# Binding the Kalanchoe histidine-containing phosphotransfer protein

A histidine, followed in its helix by a lysine, an arginine and a glycine, marks the binding site on the histidine-containing phosphotransfer protein of Kalanchoe fedtschenkoi. The starting design is a 63-residue minibinder that lays two helices across this surface.

Target sequence: MAALAQLQKQHSDFAAALFYDYQLNDQFVQLHIVQDATNPDFVVNFLTTYFKESERMLNEMHVALENPVVDYKIVRQLAHKLRGSSASVGAFRVTETCSAFRGLIDLQNLQGLKQCLYRAHYENKTLKKHLEVLFKLEKKIKEAGGTVPPLNSEPPRPDPAADQAQPDTGSGAASSSGNNAPSLGNAGQSSRT

Starting binder: MSQEKKFQKMLSLIESMVKSAESGGDEEGDIKNSLDFIAKALSDLFNLNDEQKKKLKEVEKKV

Modelled complex:
């Protein structure tokens, strides 16, 4: 039987991986400010609303880009809306992908827009699946009578005792003090070969 | 937690959401669209009274 402490460790490790991989940033932690015993499902409900809206916007952008005559004004409006809403929930990779739409829309680069939209859909769907796992862990912890561990958006510091971190570029530790890995580029992924 | 304290925390959350949306956003439209989503979702979840809705609209106008 998994102990409560094991569930709490699984939750902490899984959440840390999402921050380390920049799927979430600190804004996701900020959502928890208003959640308490009187509204214990606030974050789950807010994210449910976000995914319903974001999936609708992504589908509408798809329809618009498949129209024989593309209305780039509509695509721009949807991209702005998705960027803002994704930023408000801390969906960092979705937000960064949406920032790329702007230049492609200005150039009316239809091929690039279709590729960027596929990426945005992929990042959004991936985050949704991971948050479903995270929320299921939270539910299990609560059912076991425990407390969900606090979130920590700082990447784990390399620990000499853990000792595997030094072969990589150590980039995870280098980004810990900023605005939750604000720049694209070295977003905690290994550099390319 | 009291309703007033919960409302003050909601206003603080809105400020953080606005700052997050402003980061890297160059166009006024990004901020306004974010505020519409945020305000609607929070109003629905918090069941705000008239005075609290008025304050929320004041925060929206400041952005």
């Amino acid at each position: 039987m998994a102990a409560l402490a094991q569930l709490q460790k699984q939750h902490s490790d899984f959440a840390a991986a999402l921050f380390y991989d920049y799927q979430l940033n600190d804004q996701f932690v900020q959502l928890h400010i208003v959640q308490d015993a009187t509204n214990p499902d606030f974050v789950v409900n807010f994210l449910t609303t976000y995914f319903k809206e974001s999936e609708r916007m992504l589908n509408e952008m798809h329809v618009a880009l498949e129209n024989p005559v593309v209305d780039y004004k509509i695509v721009r409006q949807l991209a702005h809306k998705l960027r803002g809403s994704s930023a408000s929930v801390g969906a960092f990779r979705v937000t960064e992908t949406c920032s790329a739409f702007r230049g492609l829309i200005d150039l009316q680069n239809l091929q690039g827009l279709k590729q960027c939209l596929y990426r945005a859909h992929y990042e959004n769907k991936t985050l949704k699946k991971h948050l479903e796992v995270l929320f299921k862990l939270e539910k299990k912890i609560k059912e076991a009578g425990g407390t969900v561990p606090p979130l920590n958006s700082e990447p784990p510091r390399p620990d000499p005792a853990a000792d595997q971190a030094q072969p990589d570029t150590g980039s995870g530790a280098a980004s810990s003090s900023g605005n939750n890995a604000p720049s694209l580029g070295n977003a905690g992924q290994s550099s390319r070969t | 937690m009291s309703q007033e304290k919960k409302f003050q925390k909601m206003l603080s959350l809105i400020e953080s959401m606005v700052k997050s949306a402003e980061s890297g956003g160059d166009e006024e439209g990004d901020i306004k669209n974010s505020l519409d989503f945020i305000a609607k979702a929070l109003s629905d979840l918090f069941n705000l009274n008239d005075e609290q809705k008025k304050k929320l609209k004041e925060v929206e106008k400041k952005v």

Every structure and outcome here comes from a computational prediction, with no assay behind it. Each step edits the parent sequence, meaning the best binder so far, and is compared with it.

## The rim around target His80

Step 1 is Asn33Ala, in the binder's second helix, where the asparagine rests against target Lys81. The result is a better predicted binder and becomes the parent sequence. Alanine touches both His80 and Lys81, and binder Asp30 gains a salt bridge to target Arg83. Alanine's stronger preference for helices may contribute.

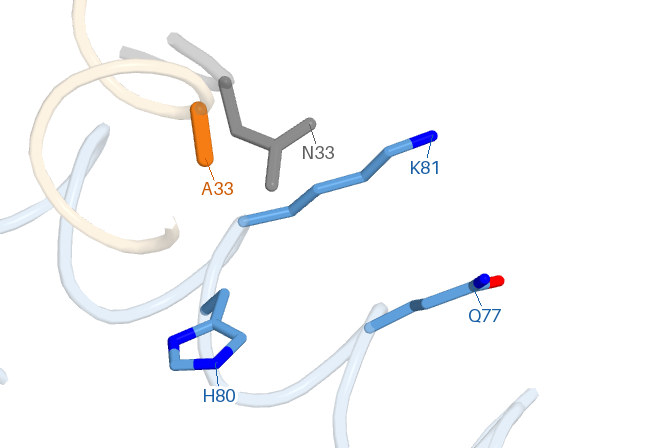
Asn33Ala near target Gln77, His80 and Lys81, with the old side chain gray, the new one orange and target residues blue. Dashes in these pictures mark polar contacts in a single prediction; a bond that most other predictions lack is treated as absent in the text.

Step 2, Glu27Ser, replaces a loop glutamate that hydrogen-bonds to target His80 and lies against Arg102. Predicted affinity is lower, so the glutamate stays. Serine only grazes Arg102, which suggests that this basic rim favors a longer, acidic side chain.

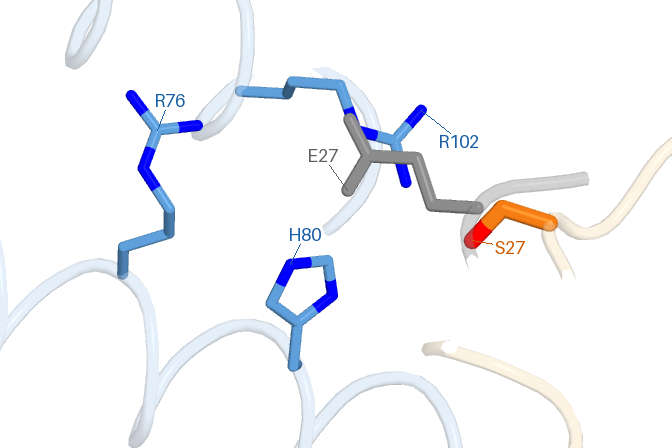
Glu27Ser with target Arg76, His80 and Arg102.

## The helical face from target Phe46 to Ser88

Step 3 combines Met1Thr, Ala21Leu, Ala33Val and Phe37Leu. In the parent sequence, Met1 touches target Asp36, the Ala21 backbone hydrogen-bonds to Arg83, Ala33 meets His80 and Lys81, and Phe37 sits among the target's Phe46, Tyr50, Ser85 and Ser88. The variant scores below the parent sequence and is dropped. Thr1 has no stable contact, Leu21 meets Gly84, and Val33 and Leu37 reach only Lys81. Removing the ring from its pocket is a plausible cause, though the edits cannot be separated.

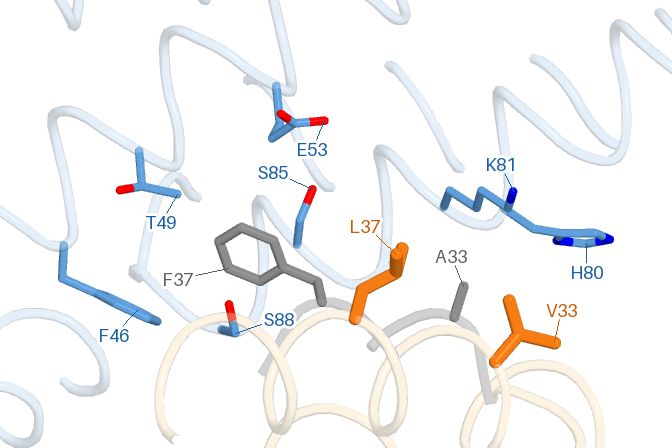
Phe37Leu and Ala33Val with target Phe46, Thr49, Glu53, His80, Lys81, Ser85 and Ser88.

Step 4 brings Lys19Arg, Ser20Asn, Gly29Asp and Ile38Met. Lys19 has no lasting target contact, Ser20 touches Gln27 and hydrogen-bonds to the Ala87 backbone, Gly29 brushes His80, and Ile38 rests on Ser88. Together the edits are expected to enhance affinity, and all are carried forward. Met38 reaches target Phe46 as well as Ser88, Asp29 still only brushes His80, and neither Arg19 nor Asn20 holds a contact. Fuller hydrophobic packing or a steadier second helix could explain the gain.

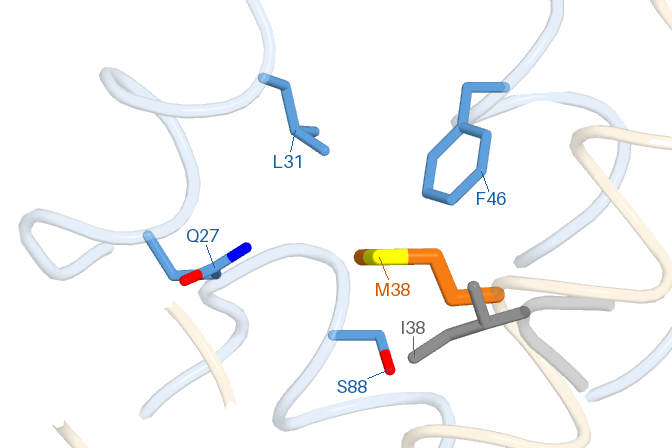
Ile38Met with target Gln27, Leu31, Phe46 and Ser88.

Step 5 makes Glu27Gln, Asp29Thr, Asp30Trp and Ser34His. Glu27 pairs with target Arg102, Asp29 skims His80, and Asp30 bonds to His80, Arg83 and Arg102. Ser34 lies against Gly84 and hydrogen-bonds to its backbone. This is a far poorer predicted binder and is discarded. No reliable bound arrangement emerges, perhaps because the edits both strip negative charge from a basic patch and crowd it with rings.

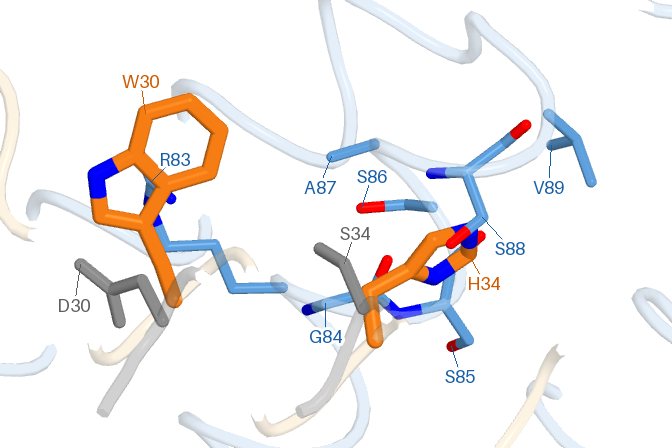
Asp30Trp and Ser34His, laid onto the earlier design's pose, with target Arg83 through Val89.

Step 6 groups Met10Ser, Met38Leu, Ala41Leu and Leu45Phe. On the target, Met10 touches Val34, Met38 touches Phe46 and Ser88, Ala41 touches Phe46, and Leu45 covers Phe42, Asn45 and Phe46. Predicted affinity is much lower, and the parent sequence stands. Ser10 loses its contact and Leu38 loses Ser88, while Leu41 adds Thr49 and Phe45 keeps the leucine's partners. Extra bulk may overfill this patch, but the shorter side chains could equally be responsible.

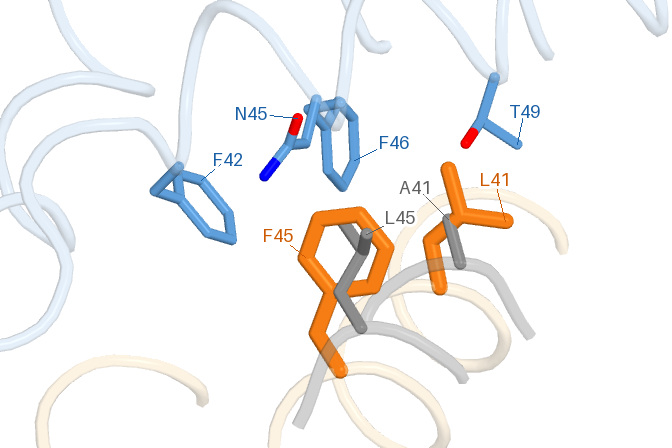
Leu45Phe and Ala41Leu with target Phe42, Asn45, Phe46 and Thr49.

In step 7, Ala33Thr changes a residue now only lightly touching target His80, Lys81 and Gly84. The edit is expected to reduce affinity and is not kept. Threonine sits more firmly against those same residues, but binder Met1 and Lys6 lose contacts at the other end of the site. Branching at the beta carbon, shared with the valine of step 3, may suit this helical position poorly.

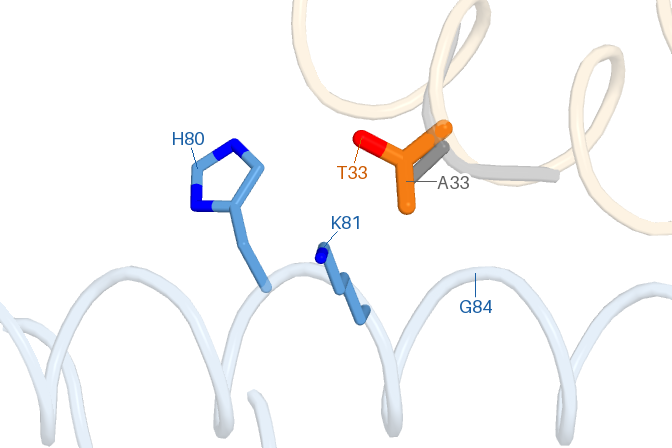
Ala33Thr with target His80, Lys81 and Gly84.

## The first helix and the target's Gly84 surface

Step 8 pairs Leu13Ile with Asp26Tyr. Leu13, in the first helix, lies on target Gln30, Leu31 and Ile33, and Asp26, in the loop, forms a salt bridge with Arg83. Predicted affinity is about the same, so neither edit is adopted. Ile13 keeps only Gln30, and Tyr26 leans on Arg83. New contacts from binder Lys6 and Asp29 may offset the losses.

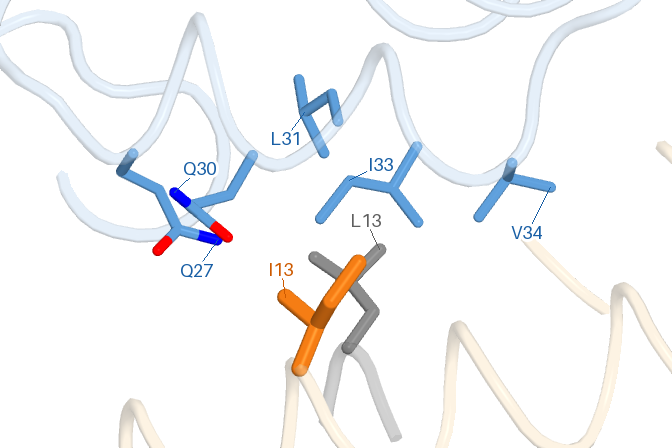
Leu13Ile with target Gln27, Gln30, Leu31, Ile33 and Val34.

Step 9 applies Lys9Gln and Ser34Lys. Lys9 grazes target Ile33 and Val34, while Ser34 holds its hydrogen bond to Gly84. The pair scores far below the parent sequence and is set aside. Gln9 grazes the same residues, but Lys34 leaves Gly84 for Ala87 and Ser88. That makes the new lysine the likelier cause, although it is not tested alone.

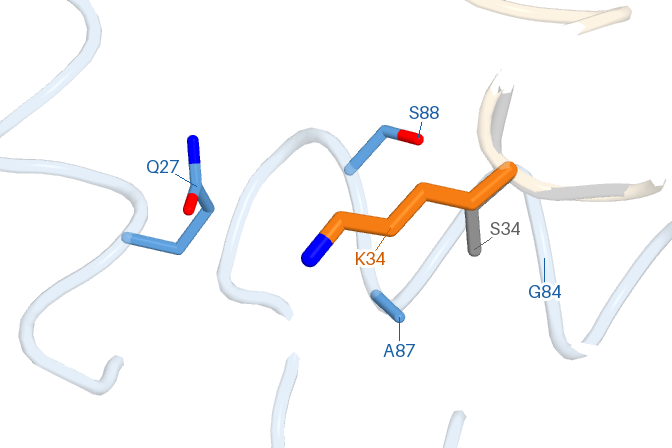
Ser34Lys with target Gln27, Gly84, Ala87 and Ser88.

Step 10 is Lys6Glu, reversing the charge of a residue that hydrogen-bonds to target Thr38 and touches Asn39. Predicted affinity is higher, and the edit joins the parent sequence. Glu6 hydrogen-bonds to Asn39, binder Lys9 gains a salt bridge to target Asp36, and Leu13 regains target Val34 and Phe42. The first helix appears to settle better, even though Met1 loses contacts.

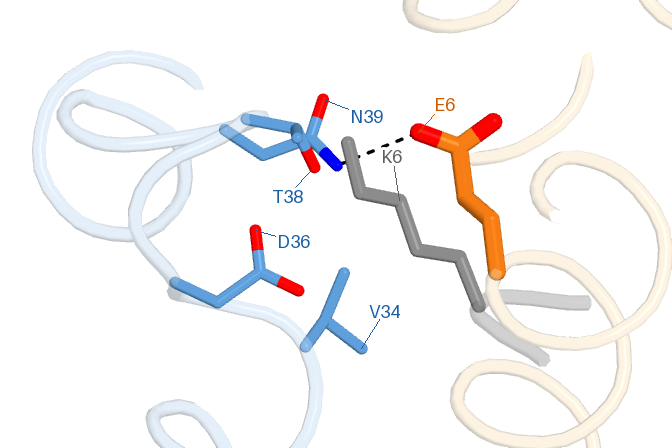
Lys6Glu with target Val34, Asp36, Thr38 and Asn39.

Step 11 combines Met17Phe and Ala33Glu. Met17 rests on target Gln27 and Ser88, and Ala33 on His80. The variant scores above the parent sequence and replaces it. Phe17 extends its packing to Ala87, while Glu33 touches His80 and Gly84 and forms a salt bridge with Lys81. Either the broader ring or the complementary charge could supply the gain.

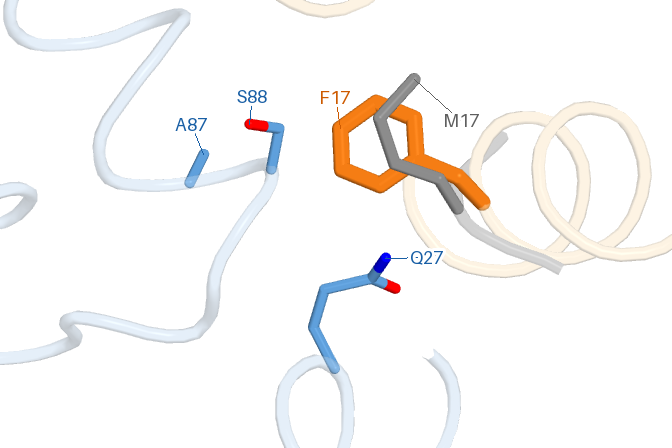
Met17Phe with target Gln27, Ala87 and Ser88.

## Target Arg83, Gly84 and the Asp36 loop

In step 12, Asp26Glu lengthens the acid paired with target Arg83. The variant scores level with the parent sequence, which is retained. Glu26 keeps that salt bridge, although binder Glu33 loses its own to Lys81. The loop seems to accommodate either length.

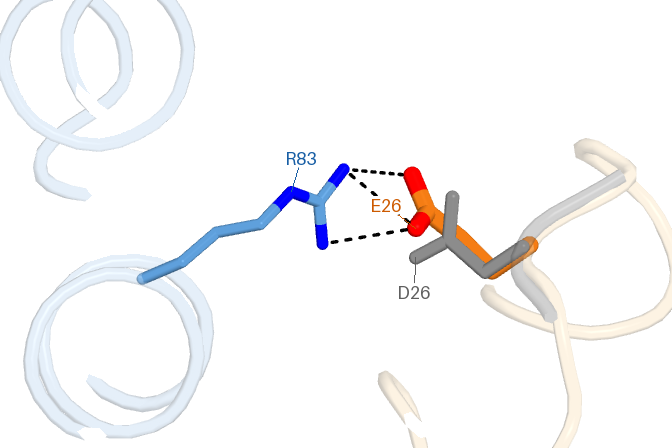
Asp26Glu with target Arg83.

Step 13, Ser34Asp, replaces the hydroxyl bonded to the target's Gly84 backbone. The edit is expected to reduce affinity sharply and is rejected. The complex can no longer be placed with confidence. A carboxylate is larger, costly to bury and unable to donate a hydrogen bond, so it probably fits badly despite the basic residues nearby.

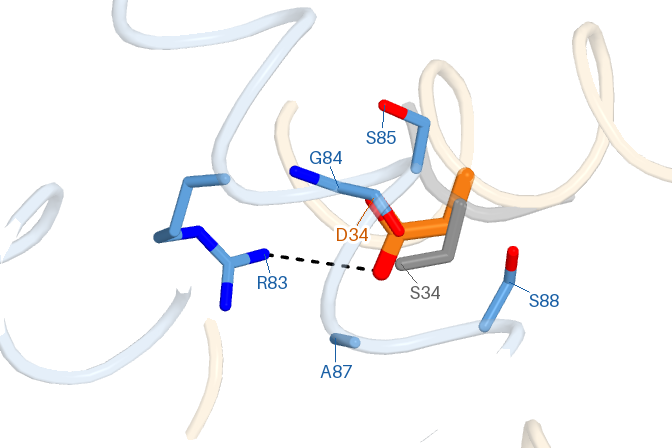
Ser34Asp with target Arg83, Gly84, Ser85, Ala87 and Ser88.

Step 14 is Met1Val, at the binder's tip, where methionine touches target Asp36. Predicted affinity barely changes, and Met1 stays. Valine makes no persistent contact, suggesting that this terminal interaction contributes little.

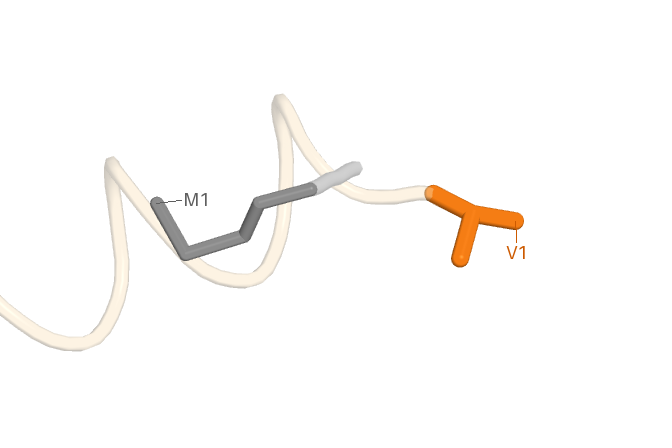
Met1Val, with the old binder laid onto the new pose and no target residue close enough to draw.

Step 15, Ser34Pro, again alters the serine bonded to target Gly84. The result is a much poorer predicted binder and is not carried forward. Proline touches Gly84 and Ser88 without the hydrogen bond, and binder Phe17, Asp26 and Asp30 also lose contacts. The missing hydroxyl is the likely common problem at this position, and proline may distort the helix too.

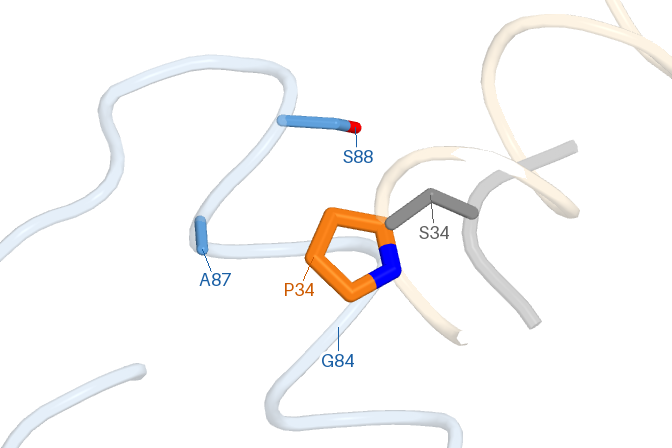
Ser34Pro with target Gly84, Ala87 and Ser88.

## The interface as a whole

The best design is the one from step 11, a far better predicted binder than the start, with a confidently modelled interface. Its net edits are Lys6Glu, Met17Phe, Lys19Arg, Ser20Asn, Gly29Asp, Asn33Glu and Ile38Met.

Final binder: MSQEKEFQKMLSLIESFVRNAESGGDEEDDIKESLDFMAKALSDLFNLNDEQKKKLKEVEKKV

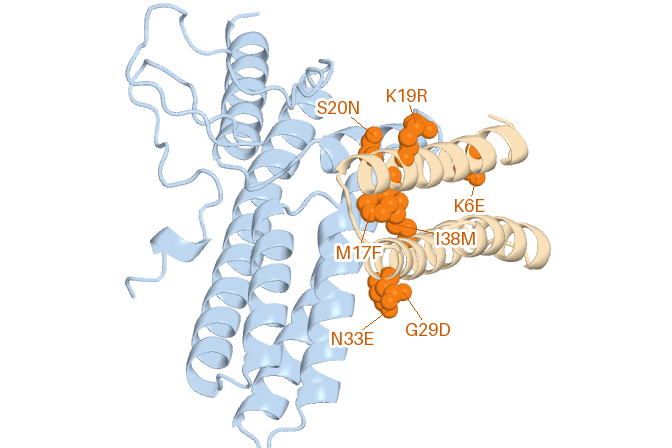
The whole final complex, with the target pale blue, the binder pale orange and side chains that differ from the start as orange spheres.

The predictions favor Ser34 at the center of the binder, small enough to approach target Gly84 and able to hydrogen-bond to its backbone. Beside it, they favor hydrophobic cover for target Phe42 and Phe46, supplied by binder Phe37, Ala41, Leu42, Leu45 and Phe46. Binder Phe17 and Met38 cover target Ser88, although each arrives with other edits.

Around target His80, Lys81, Arg83 and Arg102, the predictions favor acids at binder positions 27, 30 and 33, with the most direct evidence at 27. Glu6 suits the target's Asn39 loop, while positions 1 and 26 appear tolerant. The modelled results argue against bulk, charge or proline at 34 and beta branching at 33, and, less certainly, against shrinking Phe37 or enlarging positions 41 and 45.